The starting design is an 87-residue helical minibinder, and its target is a DNA-binding MarR family transcriptional regulator from Actinomycetes.

Target: MTHDTPPGSARPDHTARDLRIAVGRLARQIRRLYGVADSASDLTFTELAVLSRLHRRGPSTSAELADSEQITPQAIGTTLGALARRDLIAREPDPRDGRKIVSRLTEAGLRAHDDRTQAVTERLERALGDALDDRERRLLAEALPLLERVADRL

Starting design: MSKRERLKKERNELYAEFLKNHDAYEVEIAEAGDEKAAAELFQYYLRFAALVEKSKANPDKAEKYLKKAKRVAEEMKEFFEEVKKRQ

Predicted complex (target, then binder):
């Protein structure tokens, strides 16, 4: 007798490596879906981030947007100009302080944001349904908070 | 097909091919335990993704940025061949 580990024992303990590879691969595929999704609107990553911030937090000044996206005033100005030219945002005086200008989503901007997000989500839902049964989907859903706890420690 | 449509198709195909190669190299590098190579491989991804985003953001310069993204993809392939030689 030379070994305590029988044939067919549990998986090798490569959890950290396997997590890095699997999560990294999925994250890269999701980013690609945002970048290449078949939709009528052709939003850059920064443009989508701005629309998402406006959707989540409502009308915002350029300073608030630059701060939240951690980009320069010039870059946010260029981004807002491009979005306004496509009628995806509107610039208006702030009701609380008429000297400030806020950007808000137009109806078209909301649709462009929702269309891109829905397309990515639909592809993910399809992949989940094709690849996993109900038990496996529940197991994956239960693992998501664990991933968040690990991410908080990094 | 318009120039814009051709460049969009080229961008999408390049991106898919890049990730296929990148993810395959990542597995091999991880199996070899080469942490420095893993960090370098990640930098190729970041450079590539940024160039593709610039191509999308700058239609007038899209072909220029796509050529640069193609060069990064070739550099990644050359890098991986070098990693294999030192095994």
């Amino acid at each position: 007798m030379t070994h305590d580990t029988p044939p067919g024992s549990a998986r090798p303990d490569h959890t950290a490596r396997d997590l890095r590879i699997a999560v990294g691969r999925l994250a890269r595929q999701i980013r690609r879906l945002y970048g290449v999704a078949d939709s009528a609107s052709d939003l850059t990553f920064t443009e989508l981030a701005v629309l998402s911030r406006l959707h989540r937090r409502g009308p915002s000044t350029s300073a608030e947007l630059a701060d939240s996206e951690q980009i320069t005033p010039q870059a946010i100005g260029t981004t807002l100009g491009a979005l306004a030219r496509r009628d995806l945002i509107a610039r208006e005086p702030d009701p609380r302080d008429g000297r400030k200008i806020v950007s808000r989503l137009t109806e078209a901007g909301l649709r462009a944001h929702d269309d891109r997000t829905q397309a990515v989500t639909e592809r993910l839902e399809r992949a989940l349904g094709d690849a996993l049964d109900d038990r496996e989907r529940r197991l994956l859903a239960e693992a998501l908070p664990l991933l968040e706890r690990v991410a908080d420690r990094l | 097909m318009s120039k814009r449509e051709r460049l969009k198709k080229e961008r999408n195909e390049l991106y898919a091919e890049f990730l296929k190669n990148h993810d395959a190299y990542e597995v091999e590098i991880a199996e070899a335990g080469d942490e420095k190579a893993a960090a370098e491989l990640f930098q190729y991804y970041l450079r590539f993704a940024a160039l593709v985003e610039k191509s999308k953001a700058n239609p007038d310069k899209a072909e220029k940025y796509l050529k640069k993204a193609k060069r990064v993809a070739e550099e990644m392939k050359e890098f991986f061949e070098e990693v294999k030689k030192r095994q």

The binder's first helix lies along an arginine-rich target helix, from R17 to V36, with binder D23 and E26 forming salt bridges to target R28. Its second helix reaches target T44 and F45. Every structure here is computed, as is every judgment of whether binding rises, falls or holds. Each round makes substitutions in the parent sequence, the best binder so far.

What is the outcome of Y15W/E53G/K56I? Binder Y15 rests on target R32 and V36, E53 on F45, and K56 on T44 while hydrogen-bonding to the G35 backbone. No meaningful shift is predicted, so the parent stays. W15 adds contact with target G35, G53 only grazes T44, and I56 lies against G35. Gains and losses may cancel.

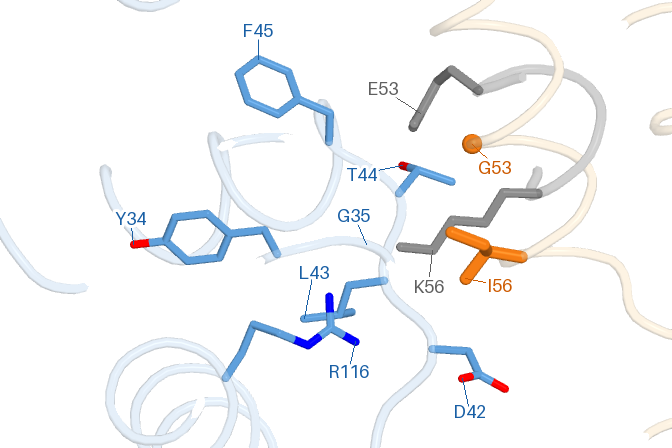
K56I and E53G near target G35, T44 and F45, with old side chains gray, new ones orange and target residues blue. In every panel, a dashed line is a polar contact in that particular model; the text counts only contacts that most of the models share.

Would a colleague be right that N12D/E53R weakens binding? Binder N12 touches target V36, and E53 touches F45. Yes, predicted binding is far worse, with no reliable placement on the target. A charge beside valine could be costly, as could another arginine facing this positive surface.

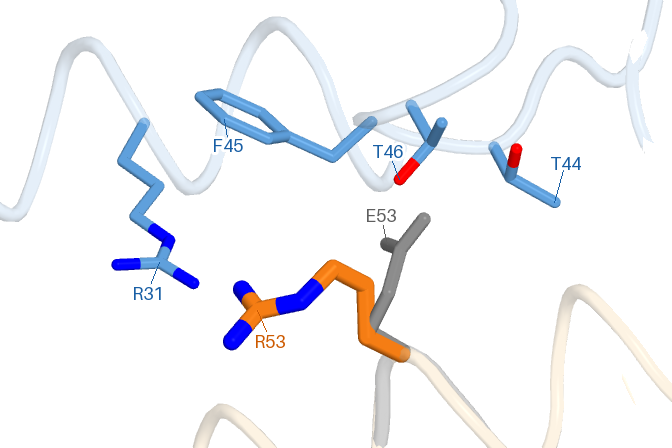
E53R, overlaid on the parent's pose, near target R31, T44, F45 and T46.

Does R4I/D23Q/E53Q hurt? Binder R4 has no steady partner, D23 touches target R25 and pairs with R28, and E53 touches F45. Yes, it is predicted to hurt badly, and the binder's position again becomes uncertain. Removing acids opposite an arginine-rich helix is a plausible cause.

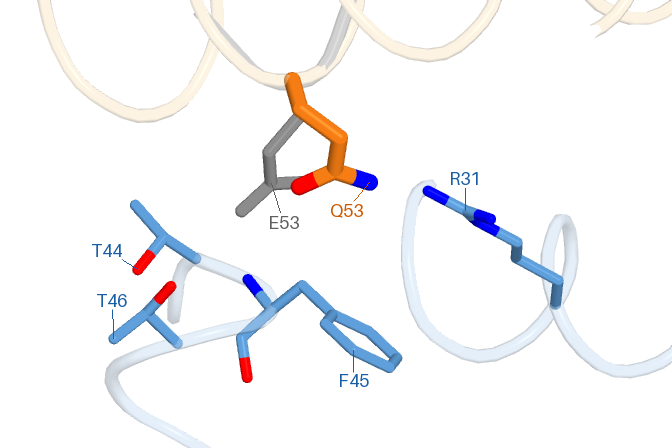
E53Q, overlaid on the parent's pose, near target R31, T44, F45 and T46.

Does V27I/F42E do anything at all? Binder V27 grazes target I21, and F42 makes no lasting contact. Yes, it strengthens predicted binding, and this becomes the parent sequence. I27 only brushes target R25, but E42 forms a salt bridge with R28, and binder E53 gains hydrogen bonds to T46. Better charge matching may explain the gain, though neither substitution is tested alone.

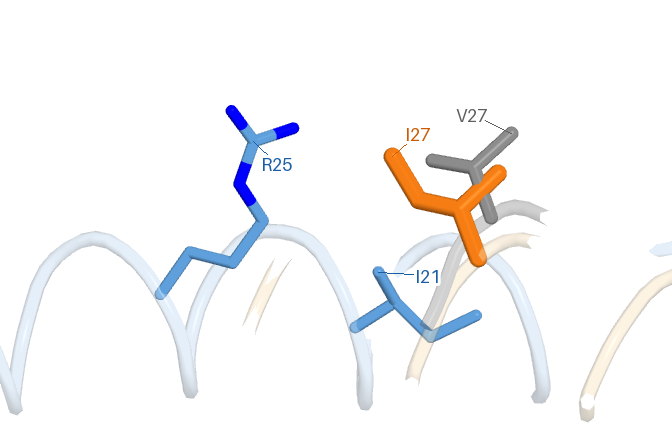
V27I beside target I21 and R25.

Which way does affinity move with A16W/A49Y/E53N? Binder A16 and A49 lightly touch target R32 and R31 respectively, while E53 hydrogen-bonds to T46 and the F45 backbone. Downward, in the prediction. W16 leans on target R32 and Y49 on R31 and F45, but N53 loses the hydrogen bonds and binder E42 loses its salt bridge. Added bulk apparently fails to repay those losses.

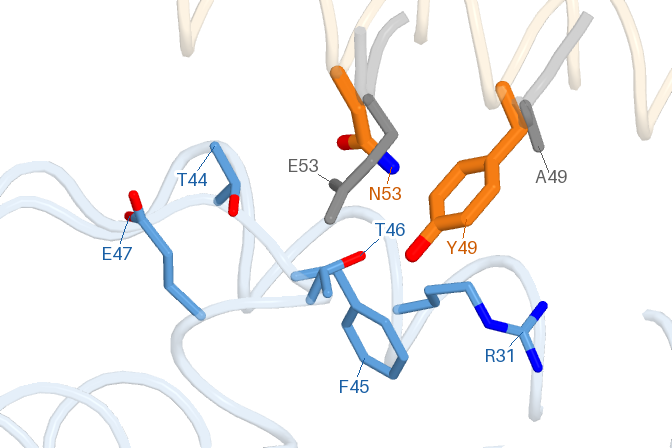
E53N and A49Y near target R31, T44, F45 and T46.

What comes of K8N/H22Q/E53H? Binder K8 pairs with target D38, H22 lies against R28, and E53 holds F45 and T46. A reduction in predicted binding. N8 hydrogen-bonds to target D38 and Q22 still meets R28, while H53 touches G35 and F45 without hydrogen bonds. Binder K56 also loses its backbone bonds to target G35 and L43, suggesting a looser hold around the loop.

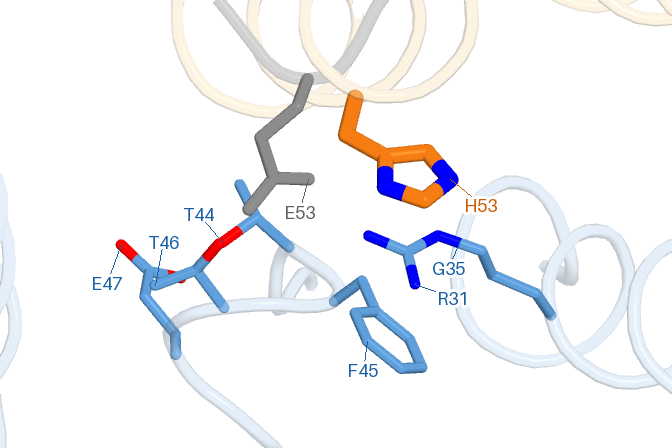
E53H near target G35, T44, F45 and T46.

Is it true that Y15W/A57R/A73F binds more poorly than the parent? Binder Y15 contacts target R32, A57 grazes T44, and A73 has no partner. No, computed binding is comparable, and the parent stands. W15 adds target G35, and F73 stays unengaged. R57 pairs with target E47 but approaches R85 and R86. That repulsion, with lost bonds from binder E42 and E53, may offset the gains.

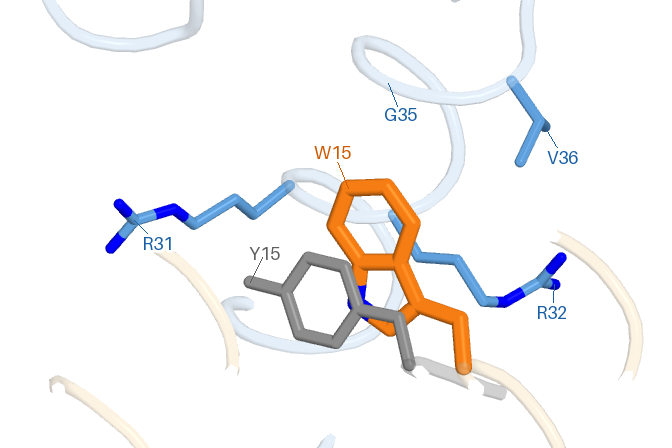
Y15W near target R31, R32, G35 and V36.

Does Y15W/A30D/A49E hurt binding? Binder Y15 sits on target R32, the A30 backbone hydrogen-bonds to R17, and A49 skims R31. No, it is predicted to help, and all three are carried forward. D30 forms salt bridges with target R17 and R20, E49 pairs with R31, and W15 spreads over R32, G35, V36 and F45. Binder K8 and R11 now engage target D42, although some earlier salt bridges go, including that of binder E42. Since Y15W appeared in two neutral rounds, the acids seem the likelier contributors, perhaps together with it.

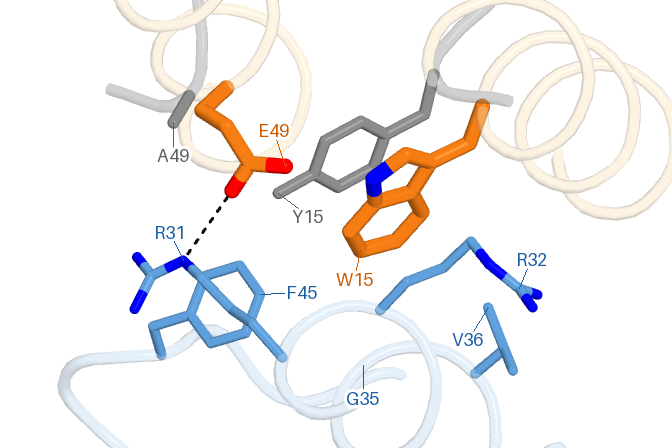
Y15W and A49E near target R31, R32, G35, V36 and F45.

Does L19D/D30G make any difference? Binder L19 nestles against target R28, Q29 and R32, while D30 pairs with R17 and R20. Yes, it greatly weakens predicted binding. D19 bonds to target Q29 and R32, but G30 forfeits the salt bridges and binder W15 slips off G35, V36 and F45. Even among arginines, a nonpolar side chain may serve better than an acid, although D30G could account for the loss.

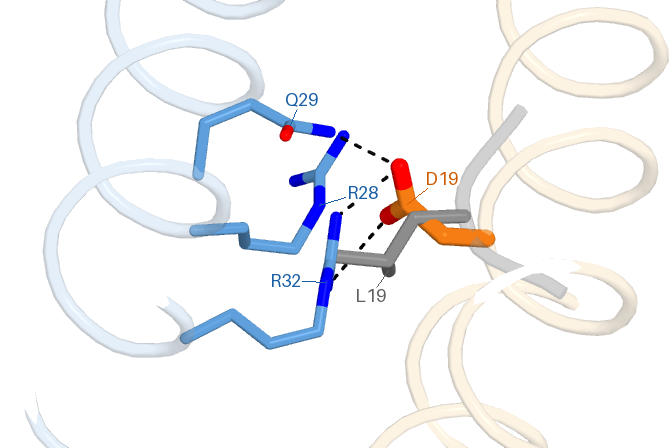
L19D beside target R28, Q29 and R32.

Where does affinity go with K8N/R11N? Binder K8 hydrogen-bonds to the target's S39 backbone and touches D42, with which R11 forms a salt bridge. Sharply downward, as modelled. N8 has no steady contact and N11 merely brushes target V36. Binder R4 picks up D42, but short, neutral side chains probably serve this acidic loop poorly.

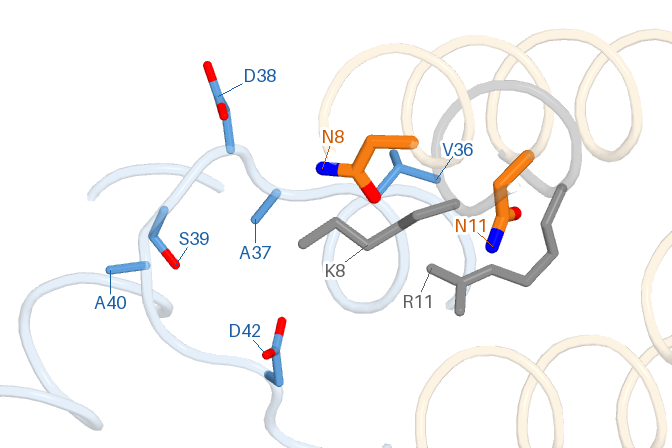
K8N and R11N near target V36, D38, S39 and D42.

What is the result of W15L/D23Q? Binder W15 covers target R32, G35, V36 and F45, and D23 pairs with R25 and R28. A large predicted reduction, with no dependable bound arrangement. Both variants containing D23Q end this way, which points toward the aspartate, though losing the broad ring could matter too.

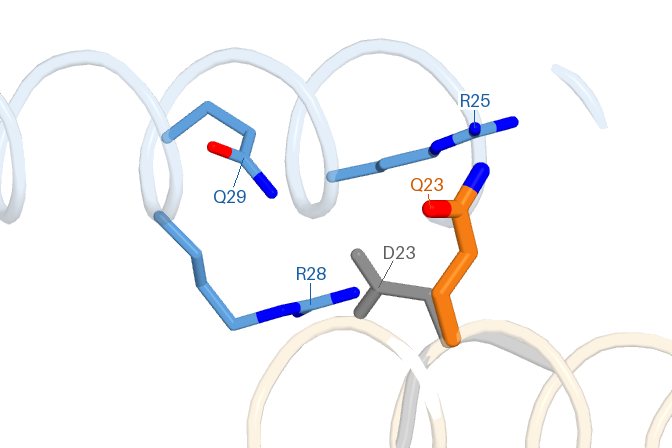
D23Q, overlaid on the parent's pose, near target R25, R28 and Q29.

Suppose a colleague expects K20E/A50E/E82K to weaken binding: do you agree? None of these binder positions keeps contact with the target. Predicted binding is in fact comparable, and the parent is kept. The new residues also lack partners, suggesting that extra negative charge needs the right placement to help.

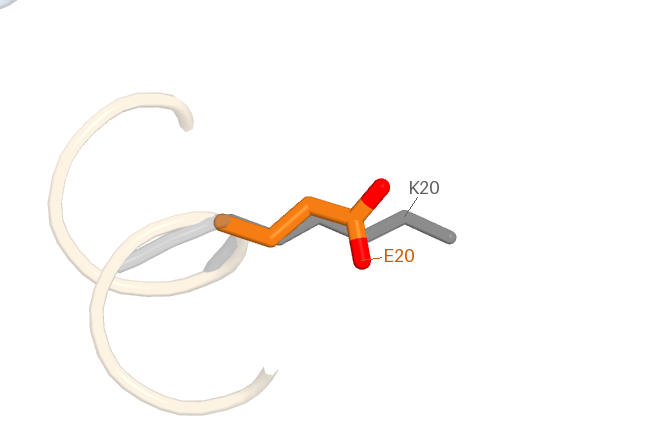
K20E, with no target residue close enough to be drawn.

Does H22Y/A73K/E82K do harm? Binder H22 lies on target R28, while A73 and E82 have no partners. Yes, it hurts predicted binding. Y22 still meets target R28 and neither lysine engages, so the contacts offer no clear explanation. The larger ring or the added positive charge might be responsible.

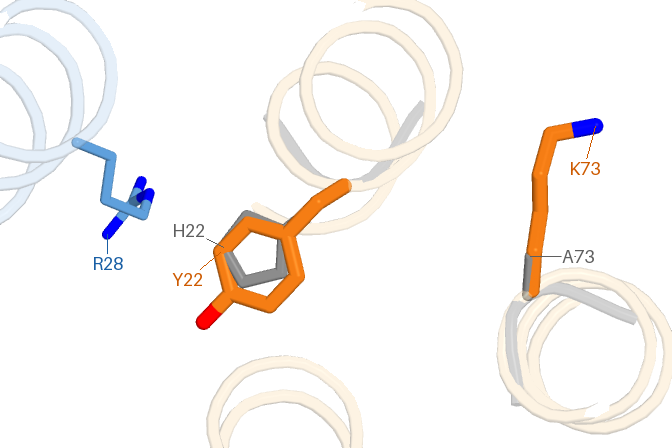
H22Y and A73K, with target R28.

Does A38L/A57R change anything? Binder A38 has no steady contact, and A57 grazes target T44. Yes, computed binding is much weaker. L38 brushes target R20, and R57 only skims T44, E47 and T78. Binder K8 loses the loop and K56 nears target R116, so the added bulk may shift the binder. A57R was part of a neutral round earlier, and cannot simply be blamed.

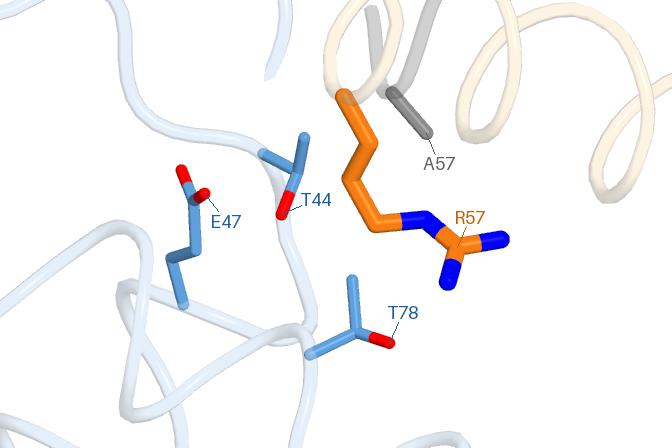
A57R near target T44, E47 and T78.

In which direction does W15Y/E53Q/K56F move affinity? Binder W15 spans target R32 to F45, E53 hydrogen-bonds to F45 and T46, and K56 to the G35 and L43 backbones. The predicted move is downward. Y15 keeps only target R32, Q53 and F56 make no hydrogen bonds, and binder K8 and R11 let go of the loop. The cost probably comes from this general loosening.

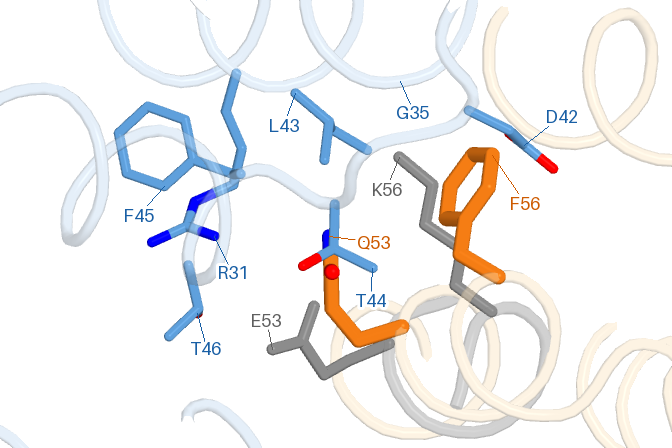
K56F and E53Q near target G35, L43, T44, F45 and T46.

What does K8R/E49Q bring? Binder K8 holds target S39 and D42, and E49 pairs with R31. A steep reduction in predicted binding. R8 finds no steady partner despite keeping its charge, and Q49 touches target R31 without a salt bridge. Binder R11 also loses D42. Both side-chain shape and charge may matter here.

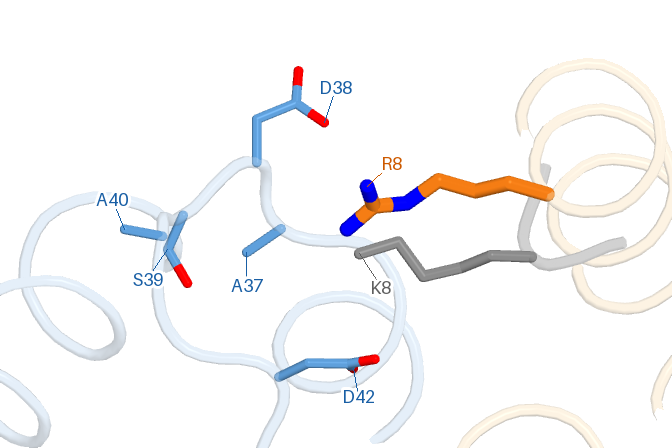
K8R near target D38, S39 and D42.

Is it fair to suspect that R11K/D30N binds more poorly? Binder R11 pairs with target D42, and D30 with R17 and R20. Yes, it is predicted to be far worse. K11 preserves its salt bridge, whereas N30 trades ionic pairing for a hydrogen bond to target R20. That suggests the charge at position 30 matters, though binder K8 and E53 also lose backbone bonds.

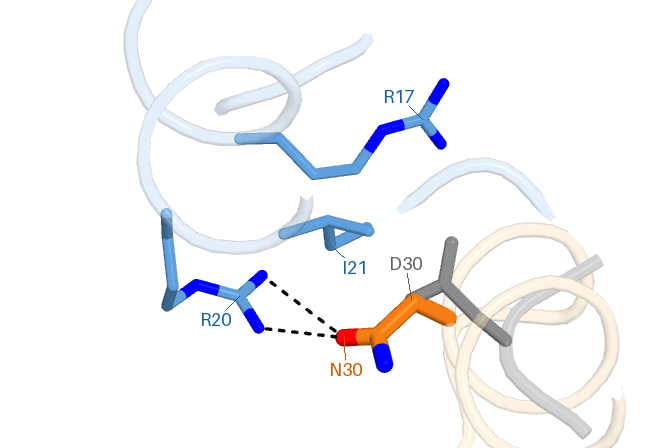
D30N beside target R17, R20 and I21.

The best design overall is therefore the parent from round eight, carrying Y15W/V27I/A30D/F42E/A49E. It is predicted to bind far better than the start, with a confidently modelled interface.

Final design: MSKRERLKKERNELWAEFLKNHDAYEIEIDEAGDEKAAAELEQYYLRFEALVEKSKANPDKAEKYLKKAKRVAEEMKEFFEEVKKRQ

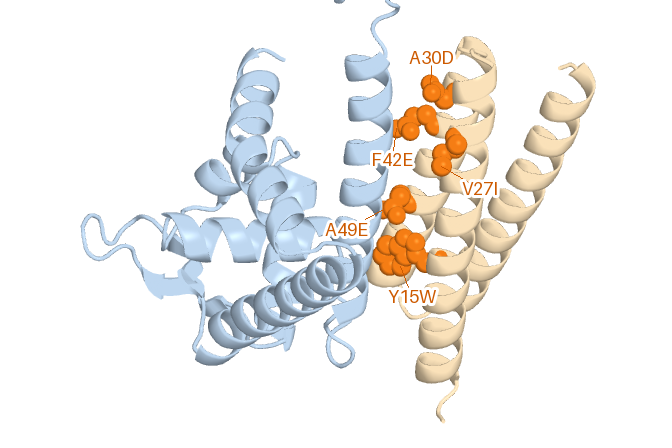
The final complex, with the target pale blue, the binder pale orange and side chains that differ from the start as orange spheres.

So what does this target want? The predictions favor acids placed directly opposite its arginines: binder D30 for target R17 and R20, D23 for R25 and R28, E26 for R28, and E49 for R31. Alongside them, binder L19 and W15 supply nonpolar surface against target R32 and its neighbours, while H22 and Y45 flank R28.

At the target's loop the preferred charge reverses, with binder K8 and R11 meeting D42. Binder K56 and E53 hydrogen-bond to backbone in and around that loop, although a variant of the starting design lost both side chains at no net predicted cost.

The predictions discourage neutralizing the paired acids, replacing K8 even with arginine, and adding bulk or charge without a suitable partner. Because the substitutions always came in groups, these preferences are firmer as a pattern than for any single position.